# Designing a minibinder against TRAF4

The starting design was a helical minibinder of 90 residues, set against TNF receptor-associated factor 4 (TRAF4).

Target sequence: EPGPASLGTWPPLSPLLSPQCPKVSLGRHLEENTKLHLGLMGALVARQRQELVDLRREVEELAVGSEGVLIWKIADYGRKLQEARLRSNYESFSPPFYTHRYGYRLQVSVFLNGNGSGEGSHLSVYIRVLPGQYDNLLEWPFAYRVTFSLLDQSDPSLSKPQHITETFLPDPAWKNFQKPGTRRTSLDESLLGFGYPKFISHEDIKKRNYVRDNAVFIKASVEIPPKIIS

Starting binder sequence: MDEELEDWLRNFINIVKKVKNKDIMESQLYIRLKLASKYLSEEDVERLKEKGYGLIDAVAEGKIPKEELDRSGDALLEMMREAVERRRRR

Computed backbone of the complex, before any changes:
Amino acid sequence: EPGPASLGTWPPLSPLLSPQCPKVSLGRHLEENTKLHLGLMGALVARQRQELVDLRREVEELAVGSEGVLIWKIADYGRKLQEARLRSNYESFSPPFYTHRYGYRLQVSVFLNGNGSGEGSHLSVYIRVLPGQYDNLLEWPFAYRVTFSLLDQSDPSLSKPQHITETFLPDPAWKNFQKPGTRRTSLDESLLGFGYPKFISHEDIKKRNYVRDNAVFIKASVEIPPKIIS
Amino acid sequence: MDEELEDWLRNFINIVKKVKNKDIMESQLYIRLKLASKYLSEEDVERLKEKGYGLIDAVAEGKIPKEELDRSGDALLEMMREAVERRRRR
Repeated sequence: EPGPASLGTWPPLSPLLSPQCPKVSLGRHLEENTKLHLGLMGALVARQRQELVDLRREVEELAVGSEGVLIWKIADYGRKLQEARLRSNYESFSPPFYTHRYGYRLQVSVFLNGNGSGEGSHLSVYIRVLPGQYDNLLEWPFAYRVTFSLLDQSDPSLSKPQHITETFLPDPAWKNFQKPGTRRTSLDESLLGFGYPKFISHEDIKKRNYVRDNAVFIKASVEIPPKIIS
Repeated sequence: MDEELEDWLRNFINIVKKVKNKDIMESQLYIRLKLASKYLSEEDVERLKEKGYGLIDAVAEGKIPKEELDRSGDALLEMMREAVERRRRR
């Protein structure tokens, strides 16, 4: 939405320094204008925060376009990898996404410099279930096949792409995929990620064009049966 | 709280029974023990870690009988119960 036409205009100061206005009165005018400007800035900050919340919500709603598929671009790969090497437990998170309209809310994460057994040598990838708007309409635990891919960015007209792919089927006995909020928040196992600590080694990632234009693409797909047309 | 810590390891054991990939099993143990370290002594977390990795190694070798896997899992859970009990006594 466009801003107000007069956003760049402030209330004018009192008539500028008339000979009848003592310097003490000027000091009071300047103090009151400072308080007014701080109030206006506070309101602007609050409005910007609300706009960010609204935009974030819109982005999540628009992510419904692919049935159970997230394609996540991780830009600025070199810098982020170097940061991950300098900081322990450096984990990057995808935007949350829904598997389908009225579906599960999920989130993918990666450790560009690895986690656990892959630390220092691999890219690790994980997925978790987040509290979602429609959880009361869904069956729990989440039990649909999850597939991760690191996309080979080679020109398909020149060579056949060789994506790195791993898949797993959650077992209903695993509490990682139980309905979020089933337990108190600090101990909710649905907040634990599940995935592959040695998804691809740093050596192997260099063997093909998985990194192109300083970016990688992580794809996560969830196998949701299309049978629910009723 | 104490039941929840035991349940975290029980869930890990359920994962180990179905997933034979050593690195996946290690990540699931690591995550759970990292969370448990907020509630247990450092010494007990280290004991649980050593026992848990031992179980993972045995499963990854593919030679552990189901009965021994069940016993080892039960032993790990008992170790958790003891760790919780030690923290409760202060």

The binder rested on the target through its first two helices. Along helix 1, Asp7 formed salt bridges with the target's Lys175 and Arg183, Trp8 lay against the target's Leu187, and Lys18 paired with the target's Asp171. The binder's Ile15, Val19 and Ile24 covered an aromatic patch made of Trp174, Phe194 and Tyr196. Along helix 2, Asp23 paired with the target's Lys198, while Gln28 and Ile31 faced the target loop carrying Leu192 and Gly193.

All structures and effects on binding described here were computed, not measured in a laboratory. Each variant was built on the best design up to that point, called the current lead, and compared with it.

## The starting contacts of helices 1 and 2

When glutamate was introduced in place of the binder's Asp23, predicted binding was greatly weakened. Near the beginning of helix 2, the aspartate had sat against the target's Pro197 and Lys198 and formed a salt bridge with the lysine. The variant could not be placed on the target with confidence. Glutamate keeps the negative charge but carries it one carbon farther out, so reach appeared to matter here as well as charge.

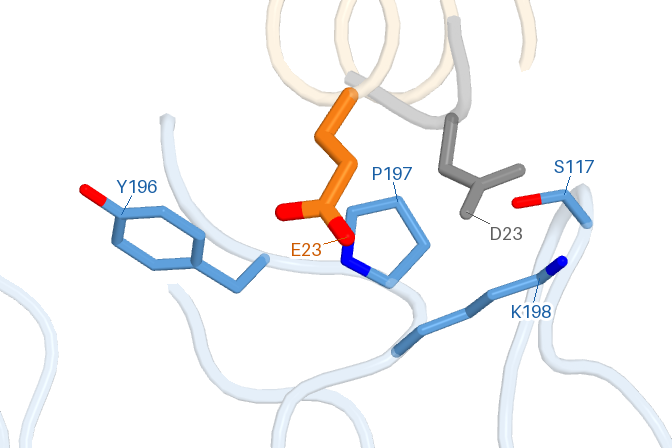
Glutamate in place of Asp23 near the target's Ser117, Tyr196, Pro197 and Lys198, with the old side chain gray, the new one orange and target residues blue. These views use one predicted model apiece and draw its polar contacts as dashes; the text follows the consensus of the predictions, so the two can differ.

With glutamine in place of Trp8 in helix 1, predicted binding fell. The tryptophan had leaned on the target's Leu187 and Glu189, hydrogen-bonding to the backbone of the former and, through its own backbone, to the latter. No reliable bound structure emerged for the variant. Glutamine can also donate a hydrogen bond, so the likelier loss was the broad ring surface that had covered the leucine.

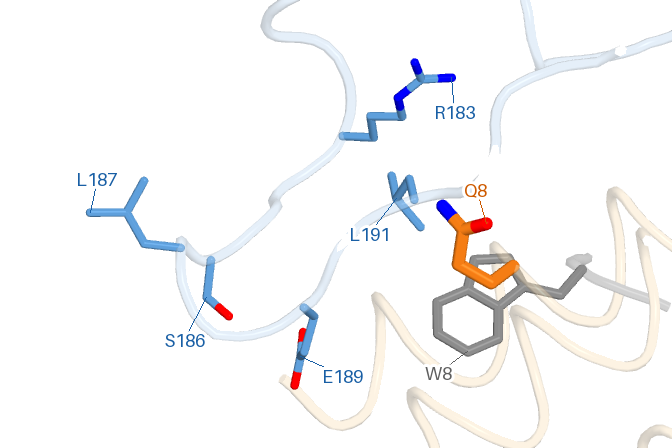
Glutamine in place of Trp8, with the target's Arg183, Ser186, Leu187, Glu189 and Leu191.

Glutamine in place of Ile15, together with asparagine in place of Gln28, was a large loss for predicted binding. In helix 1, Ile15 had touched the target's Trp174 and Phe194. In helix 2, Gln28 had also touched Phe194 and had hydrogen-bonded to the target's Asn176 and the backbone of Gly193. The variant's binding position was uncertain. One change put a polar group against aromatic rings and the other shortened a hydrogen-bonding side chain, and either could have been responsible.

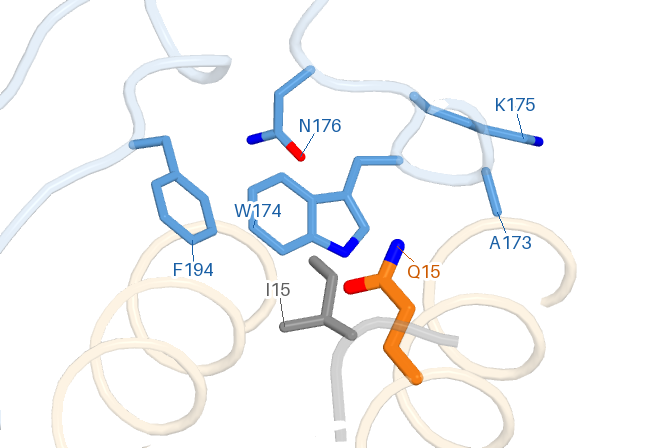
Glutamine in place of Ile15, with the target's Ala173, Trp174, Lys175, Asn176 and Phe194.

Relative to the current lead, valine in place of Gln28 gave a far poorer predicted binder. Again there was no dependable arrangement of the two proteins. Valine is short and nonpolar, and it has no side-chain group that could replace the glutamine's hydrogen bonds to the target's Asn176 and Gly193. Because this change came alone, it showed that position 28 was sensitive in its own right.

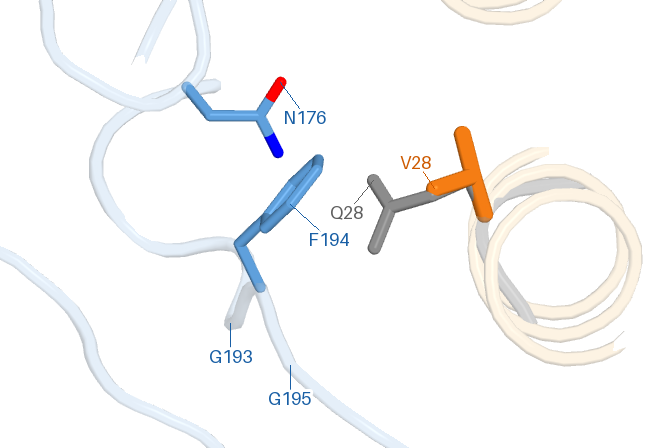
Valine in place of Gln28, with the variant overlaid on the earlier design's pose, beside the target's Asn176, Gly193, Phe194 and Gly195.

Once tyrosine was put in place of Asp7 in helix 1, modelled binding became much weaker. The aspartate had paired with two positive target residues, Lys175 and Arg183, and the variant had no well-defined bound position. A bulky neutral ring cannot form those salt bridges, which may have helped to seat helix 1 at this stage.

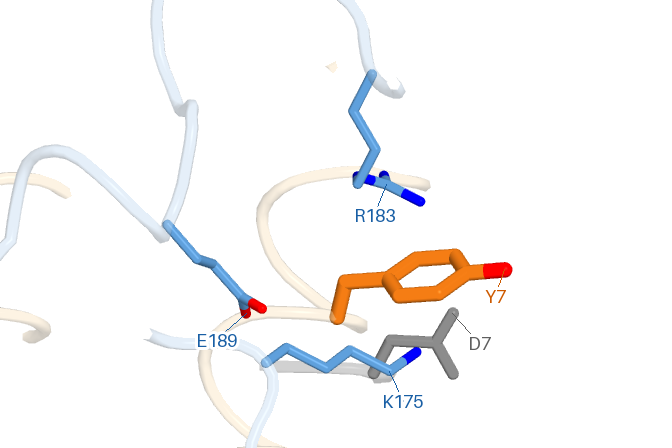
Tyrosine in place of Asp7, with the target's Lys175, Arg183 and Glu189.

With asparagine in place of Asp7 and lysine in place of Ile24, predicted binding fell steeply. This variant also failed to settle convincingly on the target. Asparagine kept the shape of the aspartate but removed its charge, while lysine brought a charge to the helix 2 position that had rested on the target's Phe194 and Tyr196. Both changes were plausibly harmful, and their effects could not be separated.

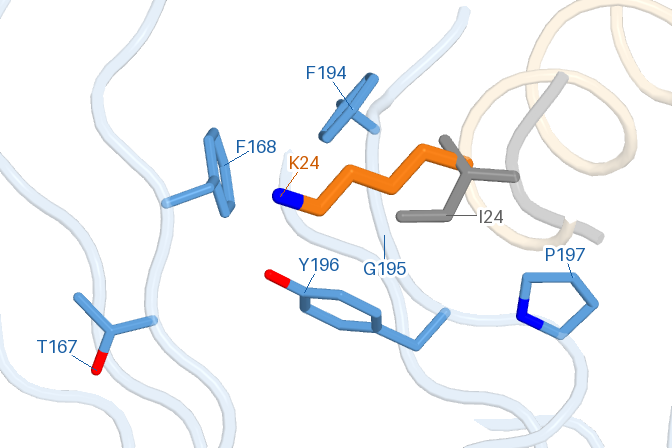
Lysine in place of Ile24, with the target's Thr167, Phe168, Phe194, Gly195, Tyr196 and Pro197.

## Helix 2 and the rim at Asp171

Glutamine in place of the binder's Ile31 was a large gain for predicted binding. The isoleucine, in helix 2, had made only a nonpolar contact with the target's Leu192. The glutamine hydrogen-bonded to the backbone of the neighboring Gly193. This suggested that the loop offered exposed backbone groups, which a polar side chain could use and a hydrocarbon could not. The variant became the current lead.

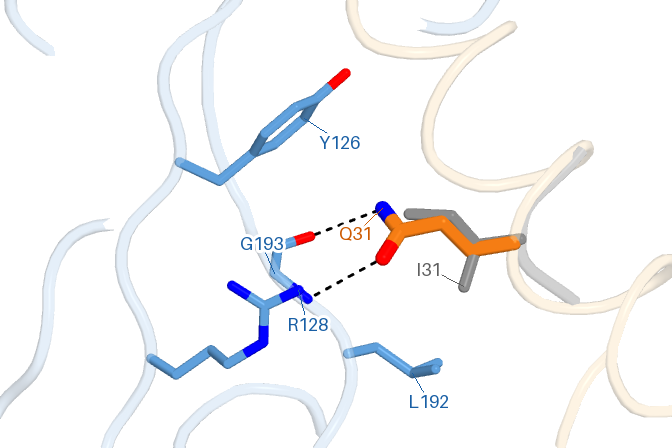
Glutamine in place of Ile31, with the target's Tyr126, Arg128, Leu192 and Gly193.

Compared with that lead, arginine in place of Lys18 in helix 1 produced a roughly equivalent binder in the prediction. Arginine preserved the lysine's salt bridge with the target's Asp171 and also lay against that residue. Elsewhere, the binder's Asp23 lost its salt bridge with the target's Lys198. The larger positive group offered no evident advantage, and lysine was kept.

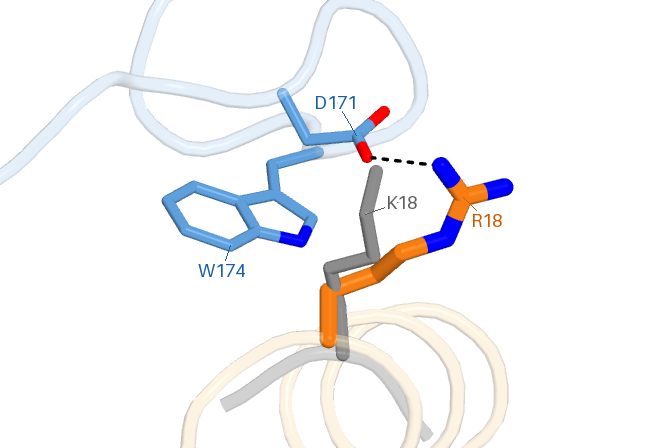
Arginine in place of Lys18, with the target's Asp171 and Trp174.

When leucine was introduced in place of Asp23, expected binding was severely weakened. In the current lead, the aspartate hydrogen-bonded to the target's Ser117 in addition to its contacts with Pro197 and Lys198. The leucine variant yielded no trustworthy complex. Leucine has a similar branched outline but can make neither polar interaction. Taken with the glutamate result, this pointed to a need for a side chain that was both short and acidic.

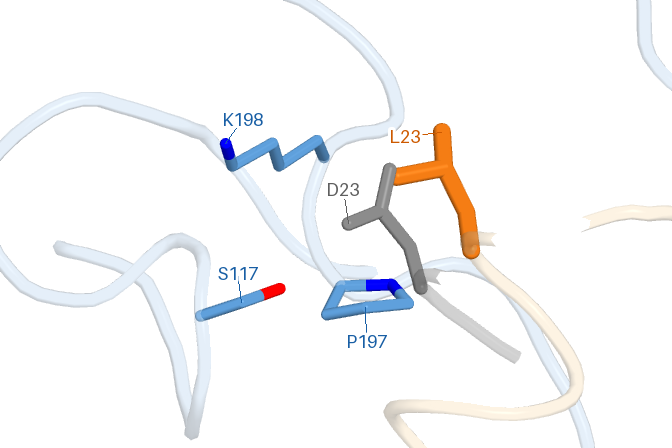
Leucine in place of Asp23, with the target's Ser117, Pro197 and Lys198.

With glutamine in place of Tyr30 in helix 2, predicted binding rose. The tyrosine had only grazed the target's Asn89 and Asn115, and the glutamine just brushed Gly116. Over in helix 1, the backbone of Asn14 gained a hydrogen bond to the target's Trp174. The faint local contacts did not explain the improvement, although removing a large ring from the edge may have let the binder settle differently. This variant, with glutamine at both 30 and 31, became the current lead.

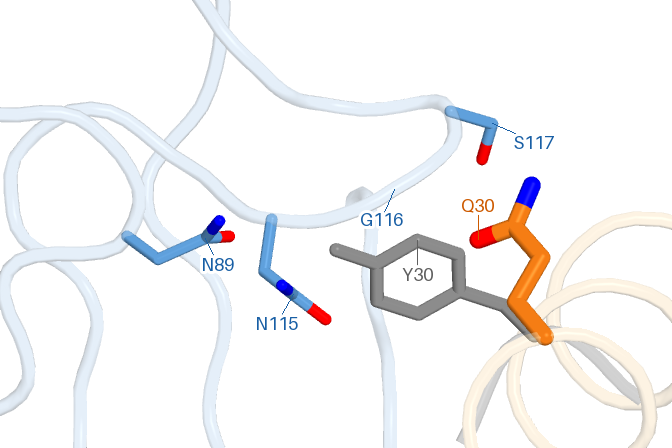
Glutamine in place of Tyr30, with the target's Asn89, Asn115, Gly116 and Ser117.

Arginine in place of Lys18, tried on this new lead, was a loss for predicted binding. Both side chains touched the target's Asp171 and Trp174 and formed the salt bridge with Asp171. The one contact lost was distant, between the binder's Glu4 and the target's Arg183, so the cause was unclear. The same change had now been neutral in one design and unfavorable in a close relative, and lysine stayed.

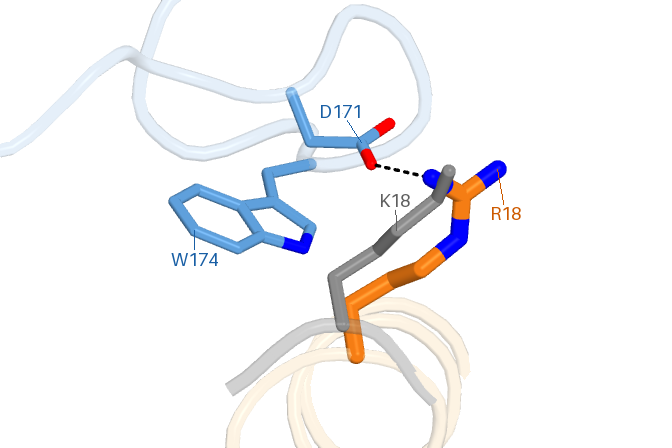
Arginine in place of Lys18, shown beside the target's Asp171 and Trp174.

## Helix 4

Relative to the current lead, alanine in place of the binder's Arg87 made an equivalent predicted binder. Neither residue had a lasting contact with the target. Some helix 1 contacts shifted: Asn11 gained a hydrogen bond to the backbone of the target's Ala173 and lost one to Glu189, Glu4 left the target's Leu187, and Trp8 lost its hydrogen bond to that leucine's backbone. Those particular contacts appeared able to vary at little cost. The change was not carried forward.

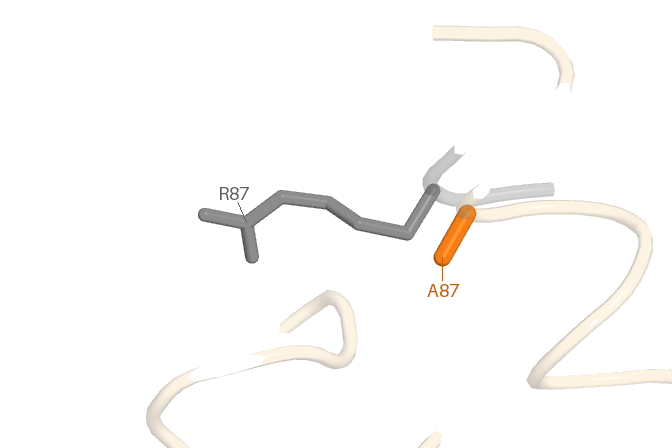
Alanine in place of Arg87, with no target residue near enough to be drawn.

When arginine was introduced in place of the binder's Ser72, predicted binding was left essentially unchanged. This helix 4 position made no consistent contact with the target before or after, which probably explained why the added bulk and charge mattered so little. Serine was retained.

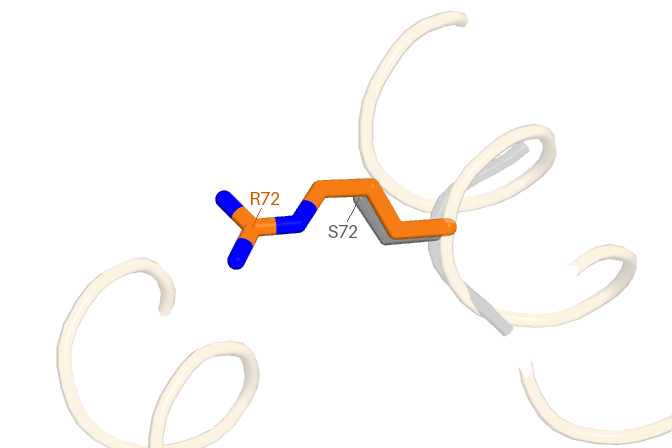
Arginine in place of Ser72, with no target residue within drawing range.

## The target loop from Ser190 to Gly193

With threonine in place of the binder's Gln28, computed binding dropped sharply. The glutamine had linked the target's Asn176 to the backbone of Gly193 while touching Phe194, and the variant had no credible bound arrangement. Threonine can hydrogen-bond, so polarity alone was apparently insufficient. Like valine and asparagine, it is shorter than glutamine, which suggested that the position needed an amide on a long enough arm.

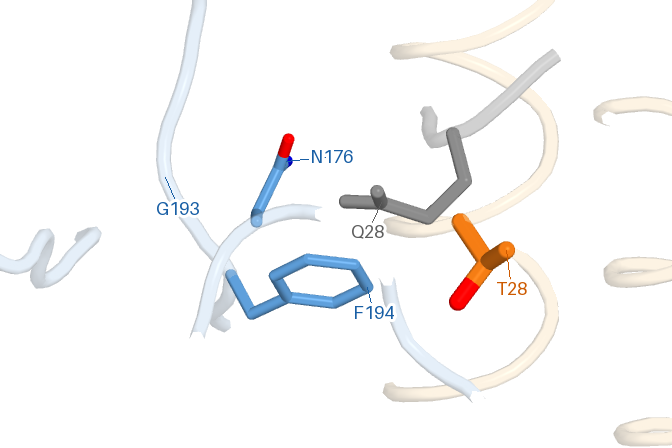
Threonine in place of Gln28, with the target's Asn176, Gly193 and Phe194.

Histidine in place of Gln31, combined with lysine in place of Asp57, was a gain for predicted binding. The glutamine had touched the target's Leu192 and bonded to the backbone of Gly193. The histidine instead hydrogen-bonded to the backbones of Ser190 and Leu192 and lay against Leu191 and Leu192. A flat ring with two nitrogens seemed well suited to a loop presenting both leucines and free backbone groups. Position 57, in helix 3, stayed clear of the target with either residue. Histidine was therefore the more obvious candidate, but neither change was tested alone.

Helix 1 contacts also shifted. Trp8 gained contact with the target's Leu191 while losing its hydrogen bond to Leu187, and Asn14 bonded to the backbone of the target's Ala173. Glu4 and Asp7 lost their respective contact and salt bridge with the target's Arg183, and Glu4 came close to the similarly charged Asp188. Both changes were carried into the current lead.

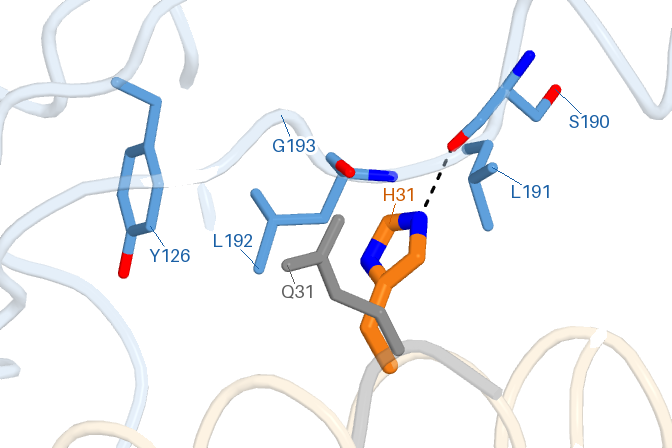
Histidine in place of Gln31, with the target's Tyr126, Ser190, Leu191, Leu192 and Gly193.

## The surface around Trp174

Against the current lead, phenylalanine in place of Val19 gave a much poorer predicted binder. This residue, in the loop between helices 1 and 2, touched the target's Trp174 and Phe194 in both designs. The backbone hydrogen bond from the binder's Asn14 to Trp174 disappeared. The larger ring may have crowded the patch and nudged helix 1 away, though the contacts did not fully account for so large a loss.

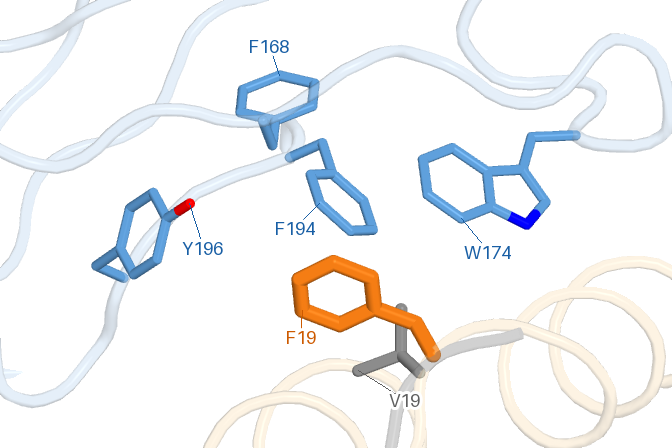
Phenylalanine in place of Val19, with the target's Phe168, Trp174, Phe194 and Tyr196.

When glutamine in place of Asn14 and histidine in place of Tyr39 were introduced together, modelled binding stayed about the same. In helix 1, the glutamine still touched the target's Ala173 and kept the backbone bond to Trp174, but it lacked the asparagine's hydrogen bond to Ala173. In helix 2, the histidine gave up the tyrosine's contact with the target's Leu187. Meanwhile, Trp8 gained a hydrogen bond to the target's Asp188. The lost contacts were either minor or offset, and neither change was kept.

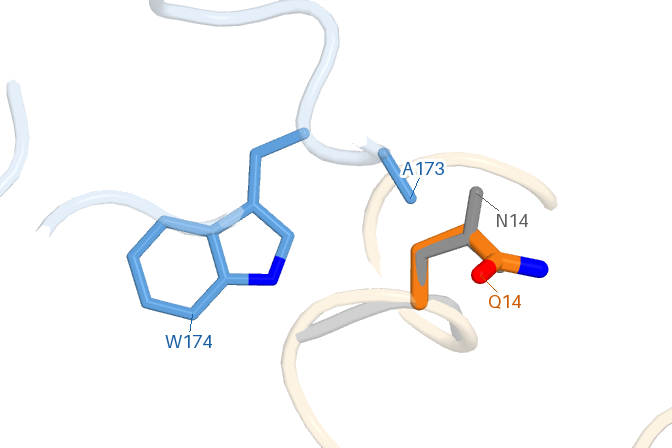
Glutamine in place of Asn14, with the target's Ala173 and Trp174.

With glycine in place of Ile15, predicted binding fell. The isoleucine had covered the target's Trp174 and Phe194, whereas glycine scarcely reached Trp174. The binder's Asn11 lost its hydrogen bond to the target's Asn176, and Asn14 lost its hold on Ala173. New contacts from Trp8 to Asp188, Asn11 to Ala173 and Gln28 to Trp174 did not compensate. Glycine tends to loosen helices and, like the earlier glutamine, removed a nonpolar side chain from the aromatic patch, which probably needed one. Isoleucine stayed.

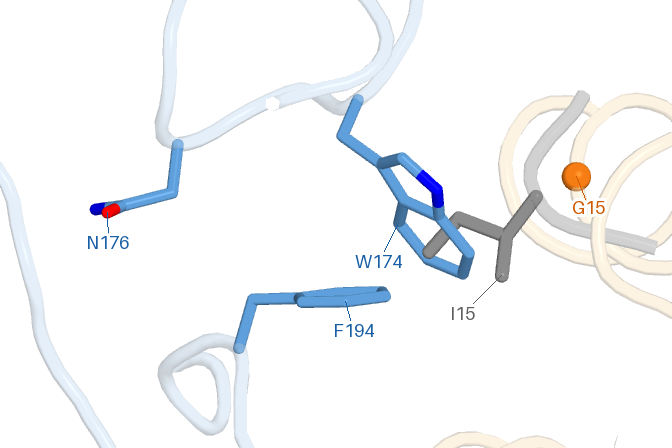
Glycine in place of Ile15, with the target's Trp174, Asn176 and Phe194.

## What the TRAF4 surface favored

The best design overall carried glutamine in place of Tyr30, histidine in place of Ile31 and lysine in place of Asp57. It was predicted to bind far better than the starting design, and its interface was modelled with confidence.

Final binder sequence: MDEELEDWLRNFINIVKKVKNKDIMESQLQHRLKLASKYLSEEDVERLKEKGYGLIKAVAEGKIPKEELDRSGDALLEMMREAVERRRRR

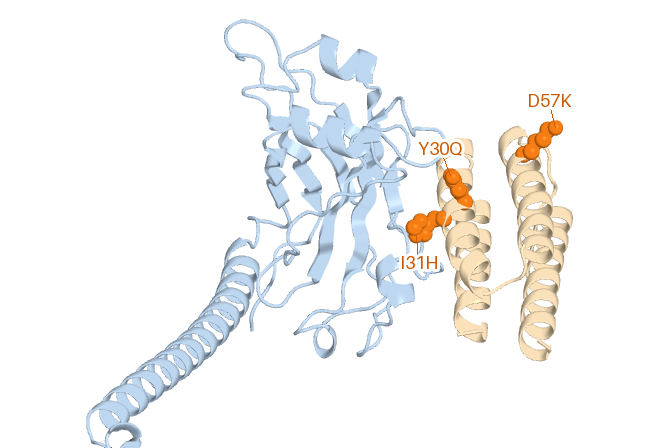
The whole final complex, with the target pale blue, the binder pale orange and the side chains that differ from the start as orange spheres.

The predictions favored compact nonpolar side chains over the target's Trp174, Phe194 and Tyr196, supplied by the binder's Ile15, Val19 and Ile24, although position 24 was never changed alone. They favored a large ring at binder position 8, against the target's Leu187 and Leu191. At the edges, they preferred aspartate at 23 for the target's Ser117 and Lys198, and lysine at 18 for its Asp171. Aspartate at 7 mattered in the starting design, though it had no steady contact in the final one.

The target's backbone from Ser190 to Gly193 was best served by hydrogen-bonding partners, with glutamine at binder position 28 and histidine or glutamine at 31. Glutamine was also preferred to tyrosine at the peripheral position 30, while the two helix 4 changes made little difference. The predictions argued against shortening Gln28, lengthening or neutralizing Asp23, stripping the nonpolar bulk from Trp8 or Ile15, and putting a large ring at position 19.